A helical binder on the ascorbate-specific EIIA component: sixteen-residue-scale lessons in matching a mixed surface

The site examined here poses a mixed chemical problem. A greasy groove lies between helices and loops, and it is ringed by acidic, basic and histidine side chains. A binder must fill the groove with hydrophobic groups while answering the charges at its rim. The target is the ascorbate-specific PTS system EIIA component from Eubacteriales, part of a bacterial system that couples sugar uptake to phosphorylation. The binder is a 94-residue helical miniprotein.

Target sequence: MITKYLEDQIQVLDTVGTWEESIEVAAQQLLKKNYITPNYVKSMIENINTNGPYVVIMPEVAIPHSRPEEGAKKTTVSFLKINDAVSYPEGKMIKLIFVLAATDSDNHLELISSLTDLLMDAEKVERLKDAKTVEEIKEIVRSVEV
Starting binder sequence: QEEEEEEEIERKFEKVAKELEEIYERSPELRPFINLLLDALDYLMDEFERGGGRRPEDILRKLQRIQEILERLVRRSESREDREKFEERRRRRQ

Predicted starting complex, target first:
């Protein structure tokens, strides 16, 4: 399920300057495809400023997202791997960023379901942290059953 | 009666929240995923409170879906732990 969204939406970088930049970079392909609006990116950043780094769900993994009305035009996911972890608020170090956008609560639940299938596999999560190429990441993501 | 339907839906929200919290306390390894489901539950609660002509059946279906995802998380977590314990015992026997 998540595999179909990520096919063209995987990036690998060595570094980014700030946590805000990491979200902007992770979301930029979605912006270019018109799957989200500029307000959606702004809203994801504002949510973290307001609520703290709640998007950090496990060591080195963040899942930025916002509500559909903030500018989600398509249900989709993008992924950014950063080789040199970036510091999120409260000193949380992040290497894996999944930006989620969903047009309604049903699709939101299905993205969460698919993402948890991947993230519950600790071996696959460690492989993602060690991966250096987009192709390596695609192979890991494809190994998650539907 | 509309008021009775809202009370049934509210009770279902409380039940699902309680189930999520029980697993959260019982299973530390699932806490990140329970937090994602709690976020989804909050999103659904906001949709319900806005009203907007949403049918009770639609809200109840979405709550059921959260429960199904939780059930799958629990089953998968138990299976993974069983496999890891089995592999540890195999190594020790060799």
């Amino acid at each position: 399920m998540i595999t179909k969204y990520l096919e063209d939406q995987i990036q690998v970088l060595d570094t980014v300057g700030t946590w805000e930049e990491s979200i902007e970079v992770a979301a930029q392909q979605l912006l270019k495809k018109n799957y989200i609006t500029p307000n959606y990116v702004k809203s994801m950043i504002e949510n973290i400023n307001t609520n703290g780094p709640y998007v950090v769900i496990m060591p080195e993994v963040a899942i930025p997202h916002s509500r559909p009305e903030e500018g989600a035009k398509k249900t989709t996911v993008s992924f950014l791997k950063i080789n040199d972890a970036v510091s999120y608020p409260e000193g949380k170090m992040i290497k894996l960023i999944f930006v989620l956008a969903a047009t309604d609560s049903d699709n939101h639940l299905e993205l969460i379901s698919s993402l948890t299938d991947l993230l519950m596999d600790a071996e696959k999560v460690e492989r993602l942290k060690d991966a250096k190429t987009v192709e390596e990441i695609k192979e890991i993501v494809r190994s998650v059953e539907v | 009666q509309e008021e009775e339907e809202e009370e049934e839906i509210e009770r279902k929200f409380e039940k699902v929240a309680k189930e999520l919290e029980e697993i959260y306390e019982r299973s530390p390894e699932l806490r990140p995923f329970i937090n994602l489901l709690l976020d989804a539950l909050d999103y659904l609660m906001d949709e319900f409170e806005r009203g907007g002509g949403r049918r009770p059946e639609d809200i109840l279906r979405k709550l059921q879906r959260i429960q199904e995802i939780l059930e799958r998380l629990v089953r998968r977590s138990e299976s993974r732990e069983d496999r890891e314990k089995f592999e540890e015992r195999r190594r020790r026997r060799q």

The target's groove is lined by I57, I63, I112, L115, T116, L119 and M120, and its rim carries H65, R67, D106, H108, E110 and D117. Binder helix 2 laid F33 and L36 into the groove, while D46 paired with target R67. Binder helix 3 packed I66, I69 and L73 alongside, and its R61, R65, R72 and R76 faced target acids. Structures and outcomes alike were computed, and no experiment has yet tested any of these effects.

1. The first mutant carried F33W on helix 2 and R72N on helix 3. Its predicted affinity stood above that of the starting design, and it became the incumbent. F33 had packed on target T116, L119 and M120; W33 reached I57, I63, I112 and L115 as well as T116 and L119. R72 had bonded to S113 and formed a salt bridge with D117, whereas N72 only brushed T116 and D117. The broader aromatic surface plausibly outweighed the lost polar contacts, though the two mutations were not separated.

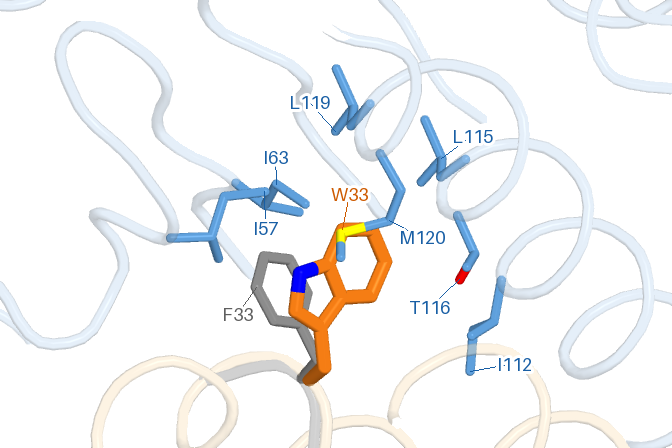
F33W on the binder, with the old side chain in gray, the new one in orange and target residues, including I57, I63, I112 and L115, in blue. Only one of the repeated predictions is pictured each time, with dashes for its possible hydrogen bonds; the text follows the consensus of the predictions, so the two can differ.

2. The next mutant combined L36Y on helix 2 with L73F on helix 3. The modelled binding verdict was strongly unfavorable, and the incumbent stayed. L36 had packed on target H65 and I112; Y36 kept both, added I57 and I63, and hydrogen-bonded to H65 and the backbone of I63. F73 retained T116 and gained M120. The richer contacts do not explain the large loss. Strain from fitting two bulkier rings is one possible inference.

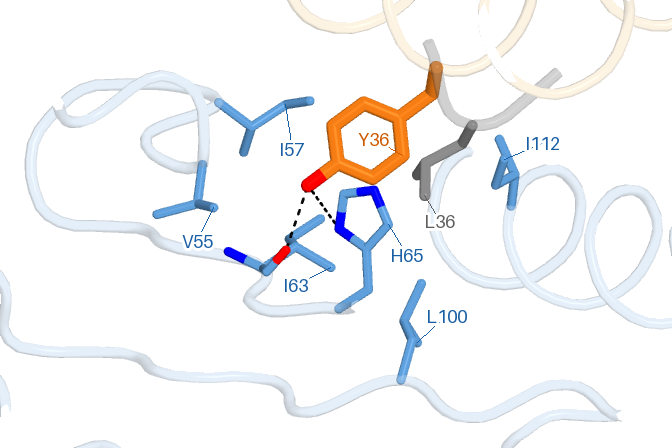
L36Y on the binder, beside target residues I57, I63, H65 and I112.

3. R65T altered the middle of helix 3. With it, the binder was predicted to bind the target about as tightly as before, and the incumbent was kept. R65 had packed on target L109, formed a salt bridge with E110 and hydrogen-bonded to S113; T65 kept only the packing on L109. The charged contacts at this position may therefore contribute little net affinity, perhaps because they lie near water.

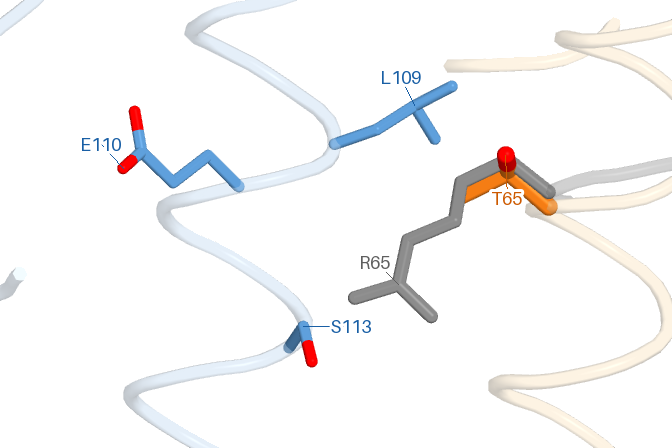
R65T on the binder, beside target residues L109, E110 and S113.

4. S27I lay in the loop before helix 2. Introducing it left the predicted affinity for the target essentially unchanged, and the incumbent stood. Neither S27 nor I27 held a steady contact with the target, which fits the flat result. A greasy side chain gains little where it has no target surface to cover.

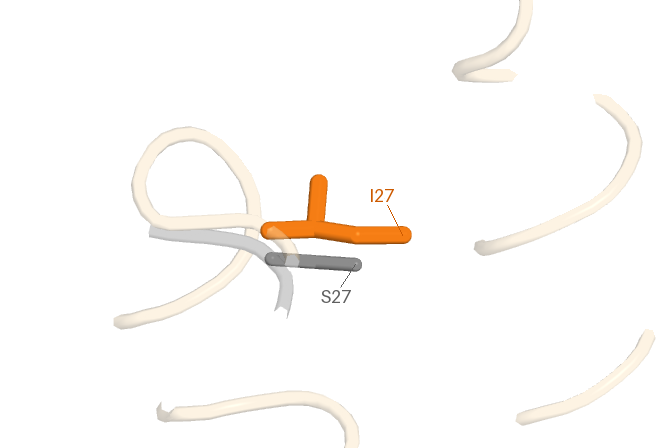
S27I on the binder, with no target residue close enough to be drawn.

5. Y43M fell on helix 2, facing the rim of the site. This variant behaved, by prediction, as a binder roughly equivalent to the incumbent, which was retained. Y43 had packed on target R67, P68 and H108. M43 gave up R67 but kept P68 and H108, and added D104 and S105. Both side chains are large enough to cover this patch, so one set of contacts seems to have replaced the other at little cost.

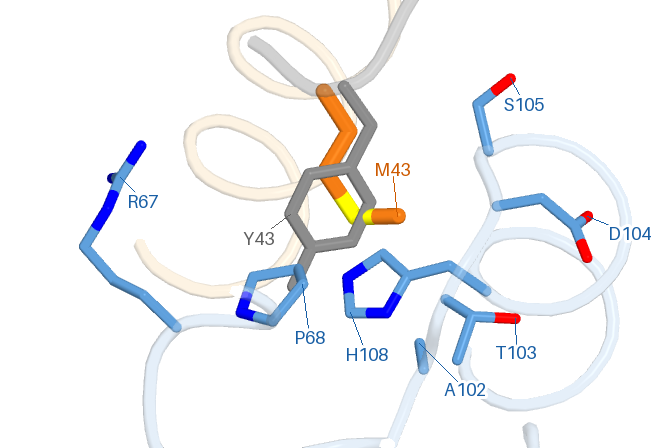
Y43M on the binder, beside target residues R67, P68, D104, S105 and H108.

6. R61K and I66R were made together on helix 3. Predicted affinity stood below that of the incumbent, which remained in place. R61 had formed a salt bridge with target D106, and K61 held no steady contact. I66 had packed on L109, and so did R66. A charged group is a poorer partner than isoleucine for a leucine, so either mutation could have contributed; the pair does not show which.

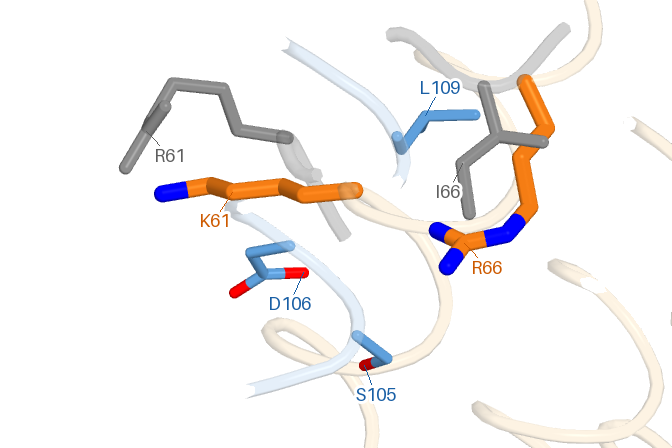
R61K and I66R on the binder, beside target residues S105, D106 and L109.

7. R76E and R83E reversed two charges along helix 3. The computed binding verdict was unfavorable, and the incumbent was not replaced. R76 had formed a salt bridge with target D117, hydrogen-bonded to that residue's backbone and packed on M120; E76 kept only M120. R83 had merely brushed A122, and E83 held nothing steady. Placing a negative charge near D117 probably hurt, although R83E was never tested alone.

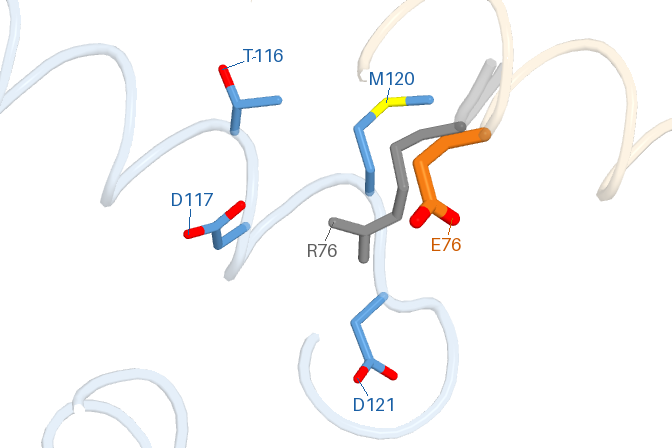
R76E on the binder, beside target residues T116, D117, M120 and D121.

8. Y43F on helix 2 was joined by K62I on helix 3. With both, the binder was expected to hold the target about as tightly as the incumbent, which was kept. F43 left target R67 and H108 but still packed on P68, and added T103, D104 and S105. K62 had hydrogen-bonded to S105 and paired with D106, on which I62 merely packed. Hydrophobic cover may have offset the lost polar contacts, or the two mutations may have balanced each other.

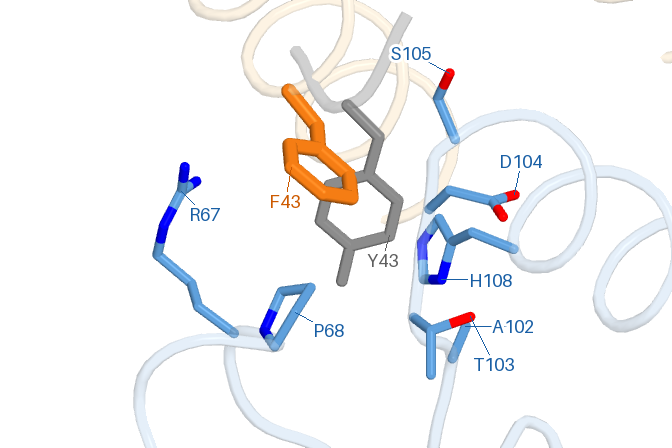
Y43F on the binder, beside target residues R67, P68, T103, D104 and S105.

9. L37V on helix 2 was paired with N72L on helix 3. Introducing them decreased the binder's predicted affinity for the target, and the incumbent stayed. L37 had packed on target I112, which the smaller V37 only grazed. N72 had brushed T116 and D117, while L72 packed on T116. The thinner cover over I112 may have cost more than L72 returned, but the mutations were not tested apart.

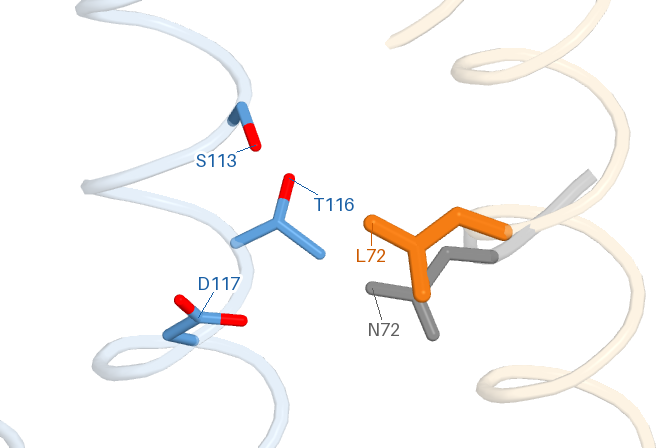
N72L on the binder, beside target residues S113, T116 and D117.

10. R65Y returned to the middle of helix 3. The variant behaved in the model as a binder much like the incumbent, which held its place. Y65 packed on target L109, E110 and S113, the same three residues that R65 had engaged through packing, a salt bridge and a hydrogen bond. As with R65T, the loss of charge carried no clear penalty, so this position appears tolerant of quite different side chains.

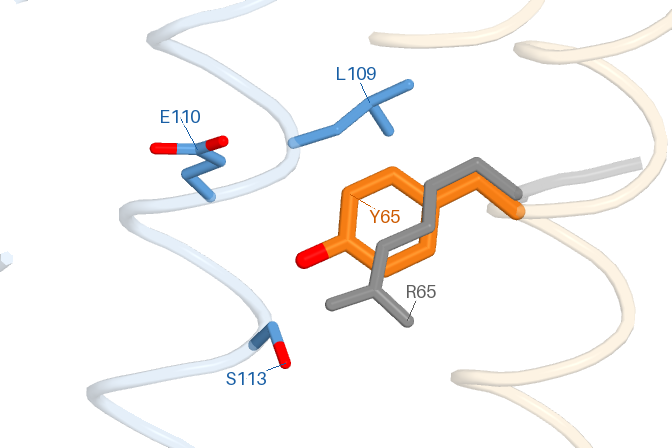
R65Y on the binder, beside target residues L109, E110 and S113.

11. W33F and L37H were introduced together on helix 2. Predicted affinity stood far below that of the incumbent, which was retained. F33 lost the tryptophan's packing on target I57, I63, I112 and L115, keeping T116 and L119 and gaining M120. H37 packed on I112 and T116. Less aromatic surface at 33 and a more polar group against I112 are both plausible causes, and the pair leaves their shares unresolved.

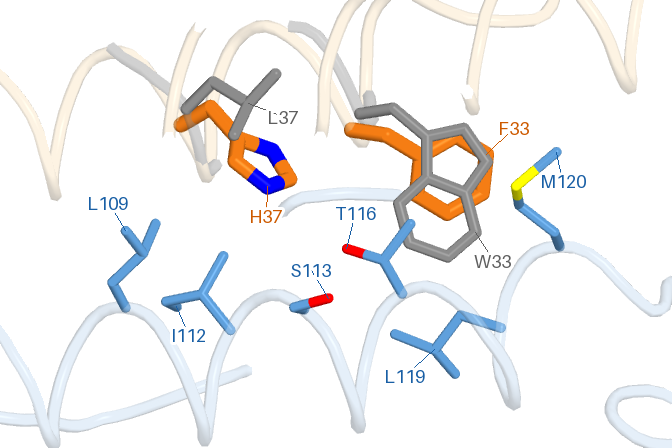
W33F and L37H on the binder, beside target residues I112, T116, L119 and M120.

12. P32G sat near the start of helix 2. The predicted binding verdict was favorable, and this mutant became the incumbent. P32 had packed on target I57; G32 only brushed V56 and I57. Elsewhere, D39 gained a hydrogen bond to H65. That bond had also appeared in mutants that were no better, so the contacts do not clearly explain the gain. The proline's packing was evidently dispensable in the model.

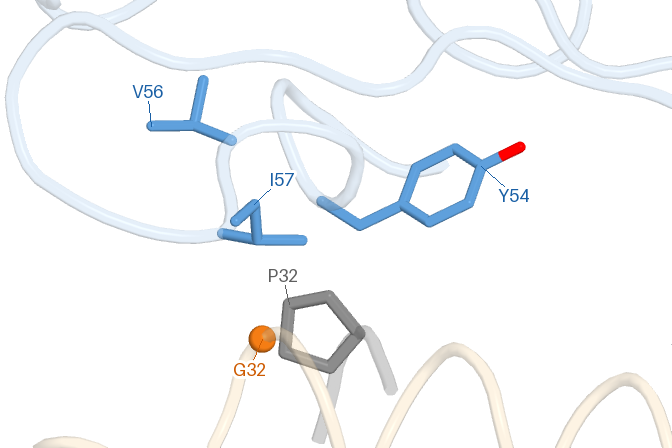
P32G on the binder, beside target residues Y54, V56 and I57.

13. L37W and D39L were both placed on helix 2. With them, the binder was predicted to bind the target much less tightly, and the incumbent stayed. W37 kept the packing on target I112 and added L109 and S113. L39 packed on H65 but could not make the hydrogen bond that D39 had made. Losing a polar partner for the histidine, or forcing a large ring into the site of a leucine, may have contributed.

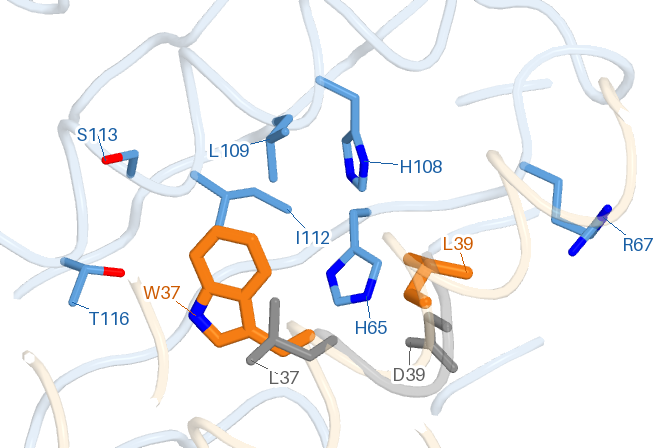
L37W and D39L on the binder, beside target residues H65, L109, I112 and S113.

14. Y43M was tried again, now alongside G32. Introducing it left predicted affinity about the same, and the incumbent was kept. Y43 had packed on target R67, P68, D104 and S105; M43 held P68 and S105 and took up H108 in place of R67 and D104. The result matched the earlier one, which suggests that covering this patch matters more than having an aromatic ring there.

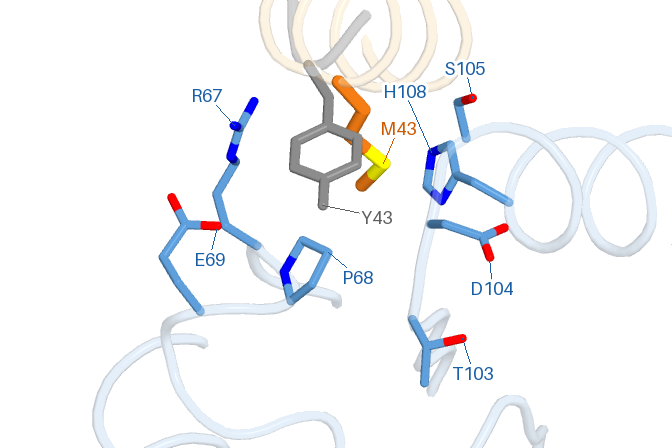
Y43M on the binder carrying G32, beside target residues R67, P68, D104, S105 and H108.

15. D39T on helix 2 came with R65G on helix 3. This variant behaved in the prediction as a compromised binder, and the incumbent remained. D39 had hydrogen-bonded to target H65, which T39 only brushed. R65 had engaged L109, E110 and S113, and G65 had no steady contact. Threonine and tyrosine at 65 had each kept L109 covered; glycine, lacking a side chain, could not. Either mutation may have done the damage.

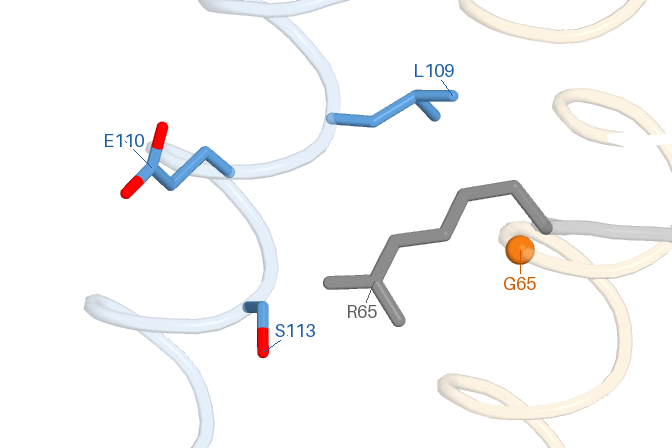
R65G on the binder, beside target residues L109, E110 and S113.

16. K62L and R80N were both made on helix 3. Predicted affinity stood above that of the incumbent, and the mutant took its place. K62 had hydrogen-bonded to target S105 and packed on D106; L62 packed on S105, D106 and L109. R80 had brushed M120 and A122, whereas N80 hydrogen-bonded to the backbone of M120. Better cover of L109 and the new polar contact are both reasonable explanations, but their shares are unknown.

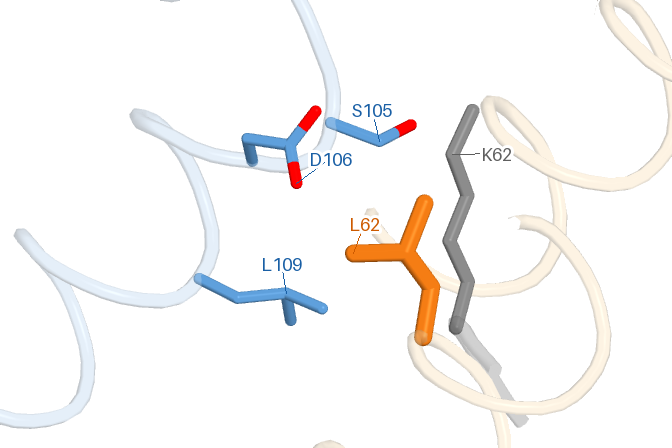
K62L on the binder, beside target residues S105, D106 and L109.

This last mutant was the best overall, with a predicted affinity far above that of the starting design. It carried P32G, F33W, K62L, R72N and R80N.

Final binder sequence: QEEEEEEEIERKFEKVAKELEEIYERSPELRGWINLLLDALDYLMDEFERGGGRRPEDILRLLQRIQEILENLVRRSESNEDREKFEERRRRRQ

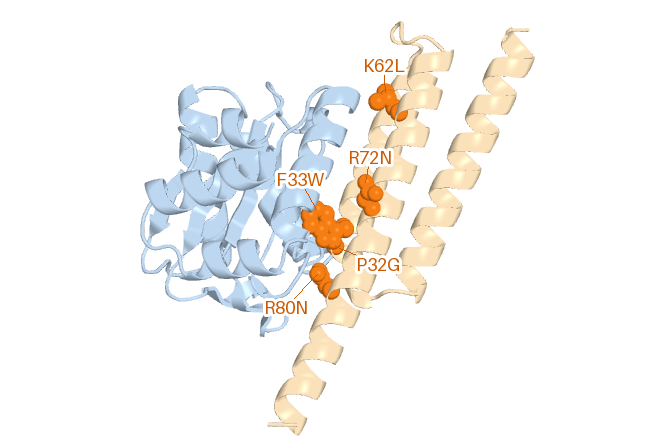
The whole final complex, with the target in pale blue, the binder in pale orange and the side chains that differ from the start as orange spheres.

What this target wants from a binder, so far as the predictions show, is a hydrophobic core with selective polar contacts around it. At 33, they favor a broad aromatic side chain, with tryptophan ahead of phenylalanine, though both comparisons included a second mutation. Leucine is the safer choice at 36 and 37: tyrosine at 36, and valine, histidine or tryptophan at 37, all appeared in weaker pairs. I66, I69 and L73 supply further greasy cover, and an arginine at 66 is best avoided, with the same caution about paired changes.

Around that core, aspartate at 39 suits target H65, since both replacements came in weaker pairs. D46 answers target R67, and R61 and R76 answer D106 and D117; a glutamate at 76 is a poor prospect beside that aspartate. Position 43 accepts tyrosine or methionine, and probably phenylalanine, provided the patch around P68 stays covered. Position 65 accepts arginine, threonine or tyrosine, but glycine is doubtful. At 62, leucine looks promising over S105, D106 and L109. Glycine is favored over proline at 32, for reasons the contacts leave open. The broader lesson is to judge a mutation by the surface it covers and the charges it meets, because a longer list of contacts did not always bring a better prediction.